# Editing an antibody Fv against Aspergillus cutinase

The starting design was an antibody Fv set against a patch of loops and helices on cutinase from Aspergillus, an enzyme that hydrolyses the plant polyester cutin. All structures and outcomes here were computed, and none was tested experimentally.

Target sequence: MGASGGPKMAELVQTALKQCPDTKVVLGGYSQGAMVVHNADKKLESGQVVGAVTFGDPFKAQKPSNIDQFKTFCASGDPVCLDGGNFMAHLSYGSNAKEAAQFLAQAAGF

Starting design: VH: QVQLVQSGAEVRKPGASVKVSCKASGDTGTIIIISWVRQAPGQGLEWMGGILLVRGTANYAQAFQGRVTITANESTSTAYMELSSLRSEDTAIYYCARMEIEELGFGYWGAGTLVTVSS VL: DIQMTQSPSTLSASIGDRVTITCRASEGIYDLLAWYQQKPGKAPKLLIYKASNLESGAPSRFSGSGSGTDFTLTISSLQPDDFATYYCQQLNPYQFTFGGGTKLEIK

Structure prediction before any mutation:
């Protein structure tokens, strides 16, 4: 579902906005899910998603062009998003959940 | 249904180089490490190095640093291992193996490429 | 480089036996350890990943345990298909070092 899930994610966002135009949409993705966020961005229009976060993101250097507020978490030593060799770092993102939630809430205007 | 198809057997003289390829078919949208593992006759498995395909970043075992180069072409899903300054003790079967990062174990292996180094 | 010490190097056993193979890492590797089976002339086959997770398609008589530095592969009731060489491999850090192997032979 990695790269192939991006077009479906974008379609779901656009359907939700058609049904509920005032809804604020945010995205999050970990590892393969981070790749889905980047691929969905390619099919989005600016303003459809107000914020996104990614964790362990191999594409973290590629800022989404259609998502205004973007934050990425890359643990020190994680080889997926850095040139590290500590695979345990890639499994460590649970501790970032609170900060990620705060960022997304702010992006949605809370 | 991932399959790893390796290039064919090679014969080389001491001092030469060899490049072995490994094509991973059936993979899309996943975070993959391709590793190269060799096994000399009657010996155990020896990890040589690996490459994270999505980033193109390689890591090497200390014993092979400076002699091995691992590269990849993501558009063709192919990894390459080049070993230089060959010696007779480099005669071995060279496997490629594929791991999805979240599994953290090499679940798919090529059939191996025999490299024979003889004068 | 993390050293992986695997024991025994050779093990003789009979069909139906309970077999235990051990692997020790020179440093802590959490649970990032895999077990492989290899038969002559064939590529290795993954049995266990992350110390205790049975790979899809591997027989349920195989189990793995351990964390940190000490790890065990157990075959609960040895079958004819299980006579092979077994390897452990650590996957943290990025060196992915193998143990020396355990050749499991018919008694």
């Amino acid at each position: 579902m990695g790269a192939s899930g991006g077009p479906k994610m974008a379609e779901l966002v656009q359907t939700a906005l058609k049904q509920c135009p005032d809804t604020k949409v945010v995205l999050g993705g970990y590892s393969q899910g981070a790749m889905v966020v980047h691929n969905a961005d390619k099919k989005l229009e600016s303003g459809q998603v107000v914020g996104a976060v990614t964790f362990g993101d191999p594409f973290k250097a590629q800022k989404p062009s259609n998502i205004d507020q973007f934050k990425t978490f890359c643990a020190s030593g994680d080889p997926v998003c850095l040139d590290g060799g500590n695979f345990m770092a890639h499994l460590s993102y649970g501790s970032n959940a609170k900060e990620a939630a705060q960022f997304l809430a702010q992006a949605a205007g809370f | 249904q991932v399959q790893l198809v390796q290039s064919g057997a090679e014969v080389r003289k001491p001092g030469a180089s060899v490049k072995v390829s490994c094509k991973a078919s059936g993979d899309t949208g996943t975070i993959i490490i391709i590793s190269w593992v060799r096994q000399a006759p009657g010996q155990g498995l020896e990890w040589m190095g690996g490459i994270l395909l999505v980033r193109g970043t390689a890591n090497y075992a200390q014993a092979f640093q400076g002699r091995v180069t691992i590269t990849a072409n993501e558009s063709t899903s192919t990894a390459y291992m080049e070993l230089s300054s060959l010696r007779s003790e480099d005669t071995a079967i060279y496997y490629c193996a594929r791991m999805e990062i979240e599994e953290l174990g090499f679940g798919y292996w090529g059939a191996g490429t025999l490299v024979t180094v003889s004068s | 480089d993390i050293q992986m010490t695997q024991s025994p190097s050779t093990l003789s056993a009979s069909i139906g036996d309970r077999v235990t193979i051990t692997c020790r890492a020179s440093e802590g590797i959490y649970d990032l350890l895999a077990w492989y089976q290899q038969k002559p002339g064939k590529a290795p086959k993954l049995l266990i990943y992350k110390a205790s997770n049975l790979e899809s398609g591997a027989p349920s008589r195989f189990s793995g345990s351990g964390s940190g530095t000490d790890f065990t592969l157990t075959i609960s009731s040895l079958q004819p298909d299980d006579f092979a060489t077994y390897y452990c491999q650590q996957l943290n850090p990025y060196q992915f070092t193998f143990g020396g192997g355990t050749k499991l032979e018919i008694k």

Numbering runs sequentially along each chain, and residues labelled heavy or light belong to the binder. Heavy Ile33, Ile101 and Leu104 and light Tyr94 and Phe96 gathered around the target's Phe87. Heavy Ile31 lay against target Ser31, Gln32, Met35, Pro58 and Val80, while heavy Arg55 formed a salt bridge with target Asp83. Each step edited the current lead, the best design up to that point, and was compared with it.

## Step 1: light Pro93Arg + Tyr94Phe

In CDR-L3, light Pro93 grazed target Gly85. Light Tyr94 rested on target Gly85 and Phe87, with a hydrogen bond between its backbone and that of Gly85.

Judged against the starting design, the pair improved predicted binding and became the current lead. Light Phe94 kept the tyrosine's contacts, light Arg93 brushed target Gly85 to Phe87, and light Asn92 now used its own backbone to bond with that of target Phe87. The loop may have settled into a better fit, though neither edit could be credited alone.

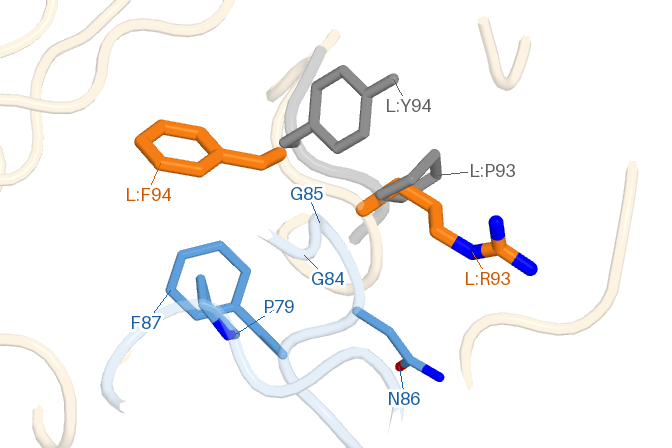
Light Pro93Arg + Tyr94Phe beside target Gly85, Asn86 and Phe87, with old side chains gray, new ones orange and target residues blue. These views use one predicted model apiece and draw its polar contacts as dashes; the description keeps to bonds found in a majority of the models.

## Step 2: heavy Ile31Gln + Ile33Leu

In CDR-H1, heavy Ile31 touched target Ser31, Gln32, Met35, Pro58 and Val80, and heavy Ile33 touched target Phe87.

These edits probably left the binder holding the target far less tightly, by prediction, and were dropped. Heavy Leu33 still reached Phe87, but heavy Gln31 retained only Gln32 and Met35. A polar amide likely suited this partly hydrophobic spot poorly, although the leucine may have contributed.

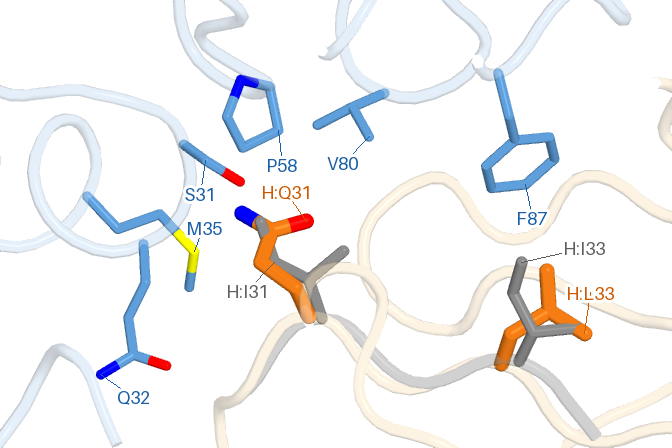
Heavy Ile31Gln + Ile33Leu with target Ser31, Gln32, Met35, Pro58, Val80 and Phe87.

## Step 3: heavy Arg55Trp + light Arg93Ser

Heavy Arg55, in CDR-H2, lay along target Val80 and Leu82 and paired with Asp83. Light Arg93 only skimmed target Gly85 to Phe87.

As a result of the two edits, predicted affinity fell sharply, and the lead stayed. Heavy Trp55 met target Pro58 and hydrogen-bonded to the Val80 backbone, but the salt bridge was gone. Light Ser93 remained marginal, so the lost charge pair seemed the likelier cause.

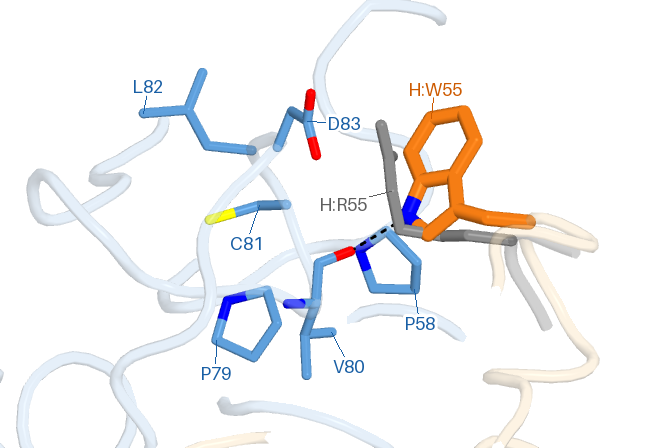
Heavy Arg55Trp with target Pro58, Val80, Leu82 and Asp83.

## Step 4: heavy Ile33Leu + Val54Thr

Heavy Ile33 contacted target Phe87, and heavy Val54, in CDR-H2, sat on target Pro58 and Phe59.

This set underperformed the current lead in the predictions and was discarded. Both new residues kept the same partners, and heavy Leu52, Arg55 and Thr57 even gained contacts with target Pro79, Cys81 and Asp83, respectively. The contacts did not explain the decline, though a hydroxyl against a nonpolar surface or the leucine's different branching could have been costly.

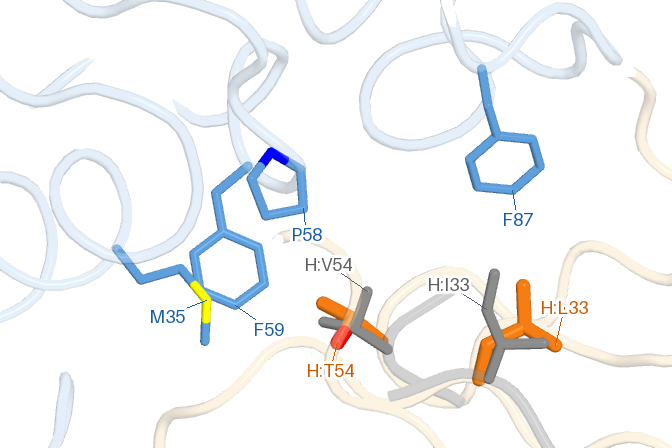
Heavy Ile33Leu + Val54Thr with target Pro58, Phe59 and Phe87.

## Step 5: heavy Glu102Phe + light Phe94Asn

Heavy Glu102, in CDR-H3, hydrogen-bonded to target Ser31. Light Phe94 covered target Gly85 and Phe87 and shared a backbone bond with Gly85.

Against the current lead, the pair weakened predicted binding and was not kept. Heavy Phe102 traded its hydrogen bond for packing with target Tyr30, Ser31, His90 and Leu91. Light Asn94 kept the Gly85 bond and added one to the target's Gly84 backbone, but lost Phe87. Heavy Val54 gained target Met35, while heavy Ile31 lost Pro58. The new contacts apparently did not make up for the old ones.

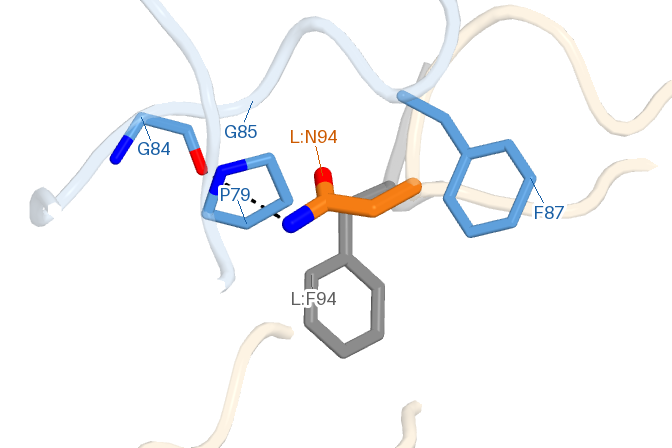
Light Phe94Asn with target Gly84, Gly85 and Phe87.

## Step 6: heavy Arg55Ser

Heavy Arg55 touched target Val80 and Leu82 and formed the salt bridge with Asp83.

The modelled binder probably gripped less tightly with this edit, so the arginine stayed. Serine made no lasting target contact. Being short and neutral, it presumably could replace neither the packing nor the charge.

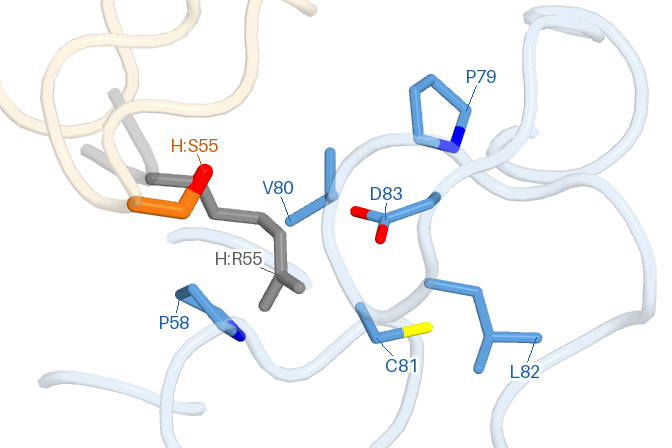
Heavy Arg55Ser with target Val80, Leu82 and Asp83.

## Step 7: heavy Ile101Met + light Phe96Tyr

Heavy Ile101, in CDR-H3, lay against target Val80 and Phe87. Light Phe96, in CDR-L3, also met Phe87.

With these edits, computed affinity dropped steeply, and the lead was unchanged. The complex could not be modelled reliably, so no new contacts could be assigned. Altering two neighbors of target Phe87 at once may have disrupted the cluster around it.

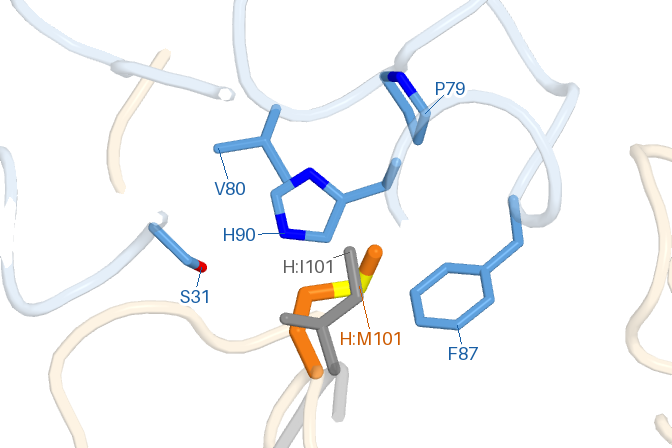
Heavy Ile101Met with target Val80, Phe87 and His90.

## Step 8: heavy Thr30Arg + light Phe96Met

Heavy Thr30, in CDR-H1, touched target Met1 and Gln32 and hydrogen-bonded to the latter. Light Phe96 rested on target Phe87.

The pair outperformed the current lead in the predictions and replaced it. Heavy Arg30 kept only the packing with Gln32, light Met96 still met Phe87, and heavy Glu102 lost its bond to target Ser31. These contacts did not account for the gain. Flexible methionine may have fitted better beside the ring, but it was not tested alone.

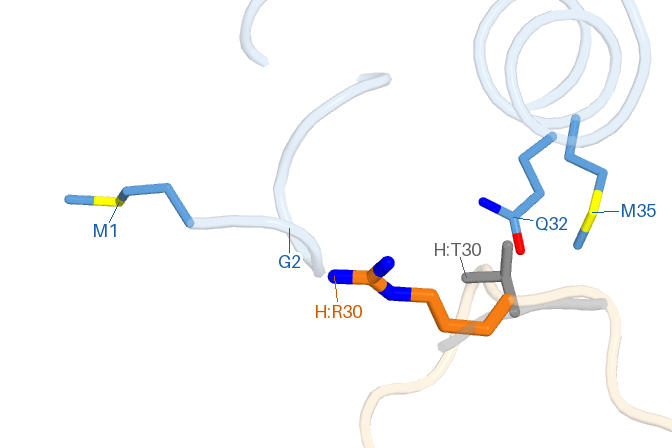
Heavy Thr30Arg with target Met1 and Gln32.

## Step 9: light Tyr30Arg

Light Tyr30, in CDR-L1, leaned on target Met88.

Relative to the current lead, arginine diminished predicted binding and was dropped. It still touched Met88, but an aromatic face was probably a better partner for methionine than a flexible, charged chain.

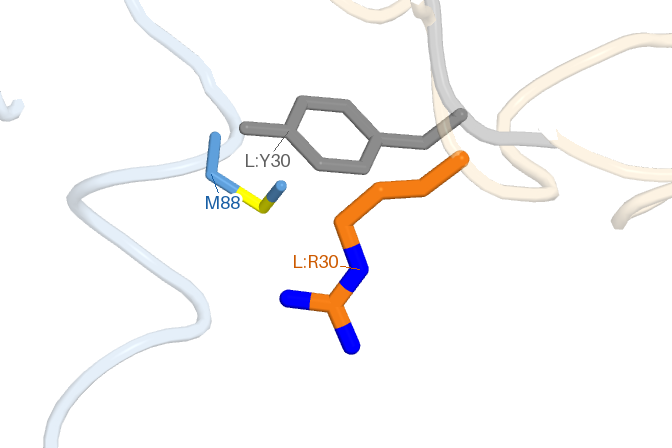
Light Tyr30Arg with target Met88.

## Step 10: light Phe94Val

In the current lead, light Phe94 contacted target Pro79, Gly85 and Phe87 and held the backbone bond to Gly85.

Valine probably left the binder holding on about as tightly in the model, and phenylalanine was retained. All of those contacts survived, suggesting that an aromatic ring was not essential here.

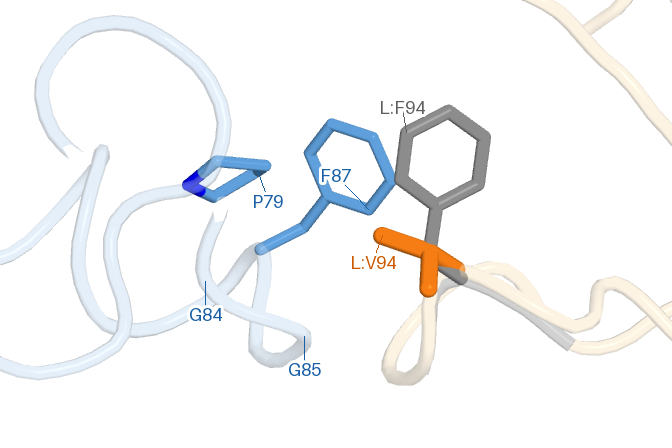
Light Phe94Val with target Pro79, Gly85 and Phe87.

## Step 11: heavy Val54Glu + light Tyr30Lys

Heavy Val54 sat on target Pro58 and Phe59, and light Tyr30 on target Met88.

These edits brought a large decrease in expected affinity and were set aside. Heavy Glu54 had no stable target contact, while light Lys30 still reached Met88. Both put a charge against a nonpolar surface, which plausibly explained the loss, though their shares were unknown.

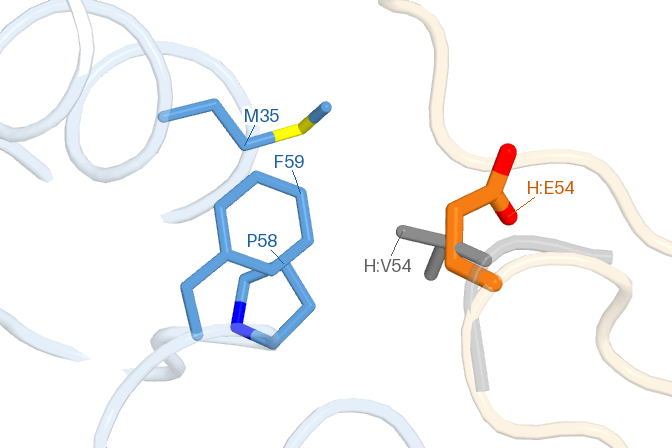
Heavy Val54Glu with target Pro58 and Phe59.

## Step 12: heavy Leu52Ser + light Leu32Met

Heavy Leu52, in CDR-H2, made only glancing contact with target Pro79 and Val80. Light Leu32, in CDR-L1, lay against target Met88 and Leu91.

The set fell short of the current lead in the predictions and was not adopted. Heavy Ser52 no longer held any target contact, and light Met32 exchanged target Leu91 for Phe87. Heavy Thr57 gained a hydrogen bond to target Asp83, but lost hydrophobic cover at either edited site may have outweighed it.

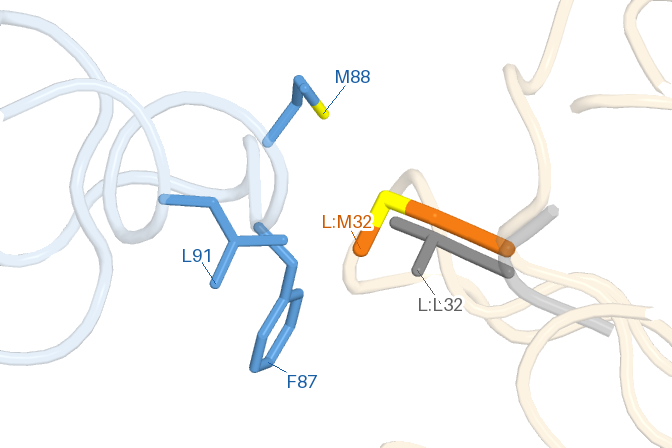
Light Leu32Met with target Phe87, Met88 and Leu91.

## Step 13: light Phe94Leu

Light Phe94 touched target Pro79, Gly85 and Phe87, with its backbone bonded to Gly85.

Compared with the current lead, leucine reduced predicted binding and was discarded. It kept Pro79, Gly85 and the backbone bond but lost Phe87, as asparagine had. Since the smaller valine kept that contact and held level, shape seemed to matter more than size.

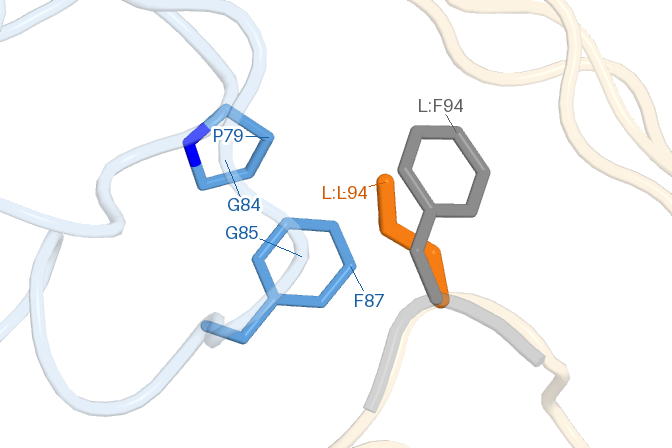
Light Phe94Leu with target Pro79, Gly85 and Phe87.

## Step 14: heavy Arg30Asn

Heavy Arg30 rested against target Gln32.

The edit probably left modelled binding about as tight, and the arginine stayed. Asparagine touched Gln32 and hydrogen-bonded to it, while heavy Ile31 lost its backbone bond to the same residue. The exchange may have evened out, and a positive charge appeared unnecessary here.

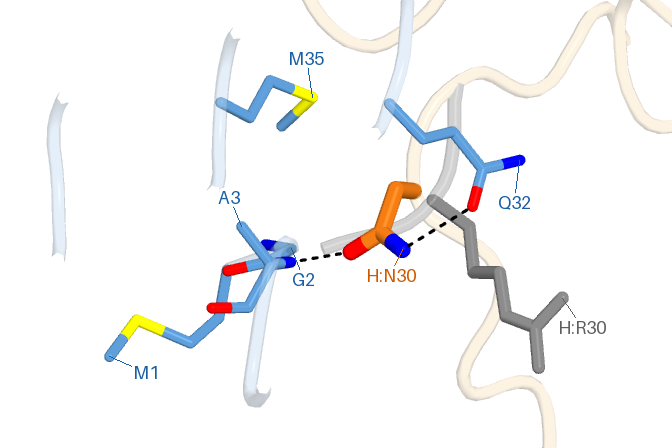
Heavy Arg30Asn with target Gln32 and Met35.

## Step 15: light Leu91Ala

Light Leu91, in CDR-L3, had only a faint contact with target Phe87.

As a result of this edit, predicted affinity increased, and the variant became the current lead. Alanine was just as peripheral, but heavy Ile101 gained contact with target His90 and heavy Leu104 with Phe87. Removing bulk may have let CDR-H3 settle closer to the target.

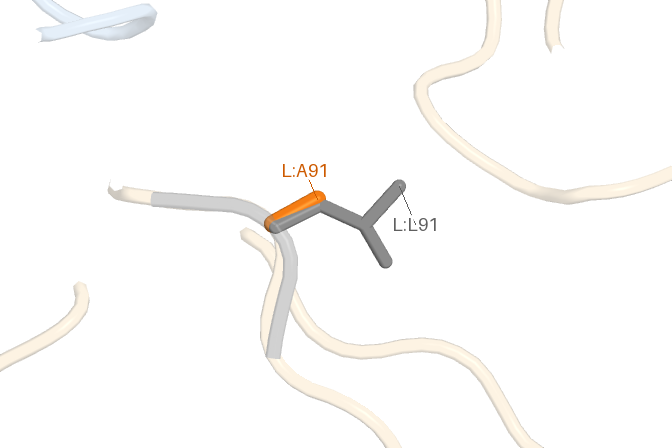
Light Leu91Ala, with no target residue near enough to be drawn.

## Step 16: heavy Asp27Gln + Arg55Tyr

Heavy Asp27, in CDR-H1, had no persistent target contact. Heavy Arg55 ran along target Val80, Cys81 and Leu82, bonding to the Cys81 backbone and pairing with Asp83.

This set trailed the current lead in the predictions and was dropped. Heavy Gln27 also stayed clear of the target, and heavy Tyr55 kept only Leu82, although heavy Leu52 gained contact with Val80. As with tryptophan and serine, the missing salt bridge was a likely cause.

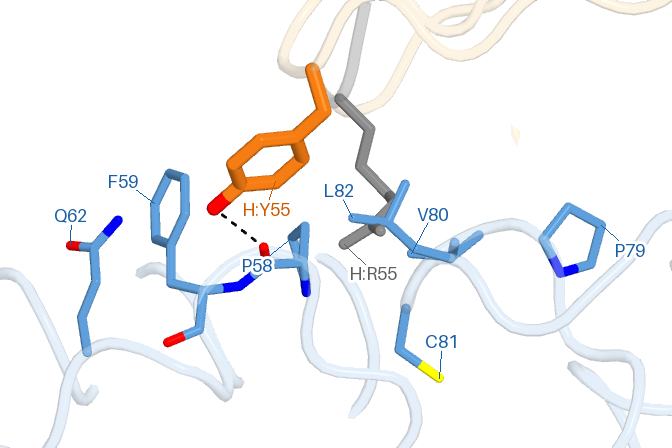
Heavy Arg55Tyr with target Val80, Cys81 and Leu82.

## The final design

The best design overall came from step 15 and carried heavy Thr30Arg and light Leu91Ala + Pro93Arg + Tyr94Phe + Phe96Met. It was predicted to bind far better than the start, with a confidently modelled interface.

Final design: VH: QVQLVQSGAEVRKPGASVKVSCKASGDTGRIIIISWVRQAPGQGLEWMGGILLVRGTANYAQAFQGRVTITANESTSTAYMELSSLRSEDTAIYYCARMEIEELGFGYWGAGTLVTVSS VL: DIQMTQSPSTLSASIGDRVTITCRASEGIYDLLAWYQQKPGKAPKLLIYKASNLESGAPSRFSGSGSGTDFTLTISSLQPDDFATYYCQQANRFQMTFGGGTKLEIK

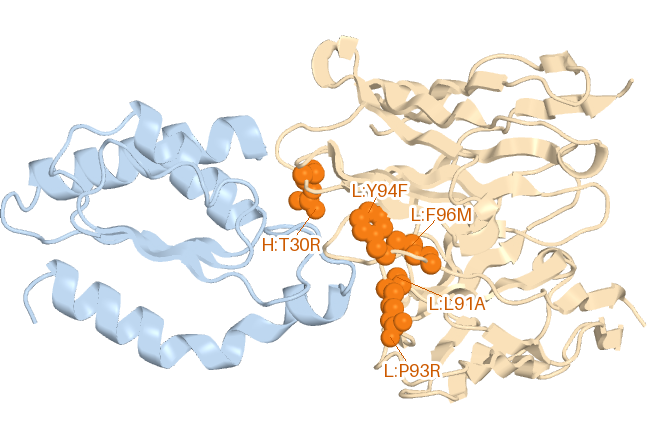
The whole final complex, with the target pale blue, the binder pale orange and side chains that differ from the start as orange spheres.

## What this target wants from a binder

The predictions favored a hydrophobic enclosure for target Phe87, formed by heavy Ile33, Ile101 and Leu104 and light Phe94 and Met96. At light 94, phenylalanine or valine served, and a small residue at light 91 seemed to help CDR-H3 pack. Backbone bonds from light 92 and 94 to target Phe87 and Gly85 accompanied this core.

Around it, they favored arginine at heavy 55 for target Asp83, branched nonpolar residues at heavy 31 and 54 for the surface around target Pro58, and light Tyr30 and Leu32 over target Met88. Heavy 30 accepted arginine or asparagine beside target Gln32.

They disfavored replacing heavy Arg55, losing the Phe87 contact at light 94, and putting arginine or lysine at light 30. Polar or charged residues at heavy 31, 52 and 54 also fared poorly, though these were tested only alongside other edits.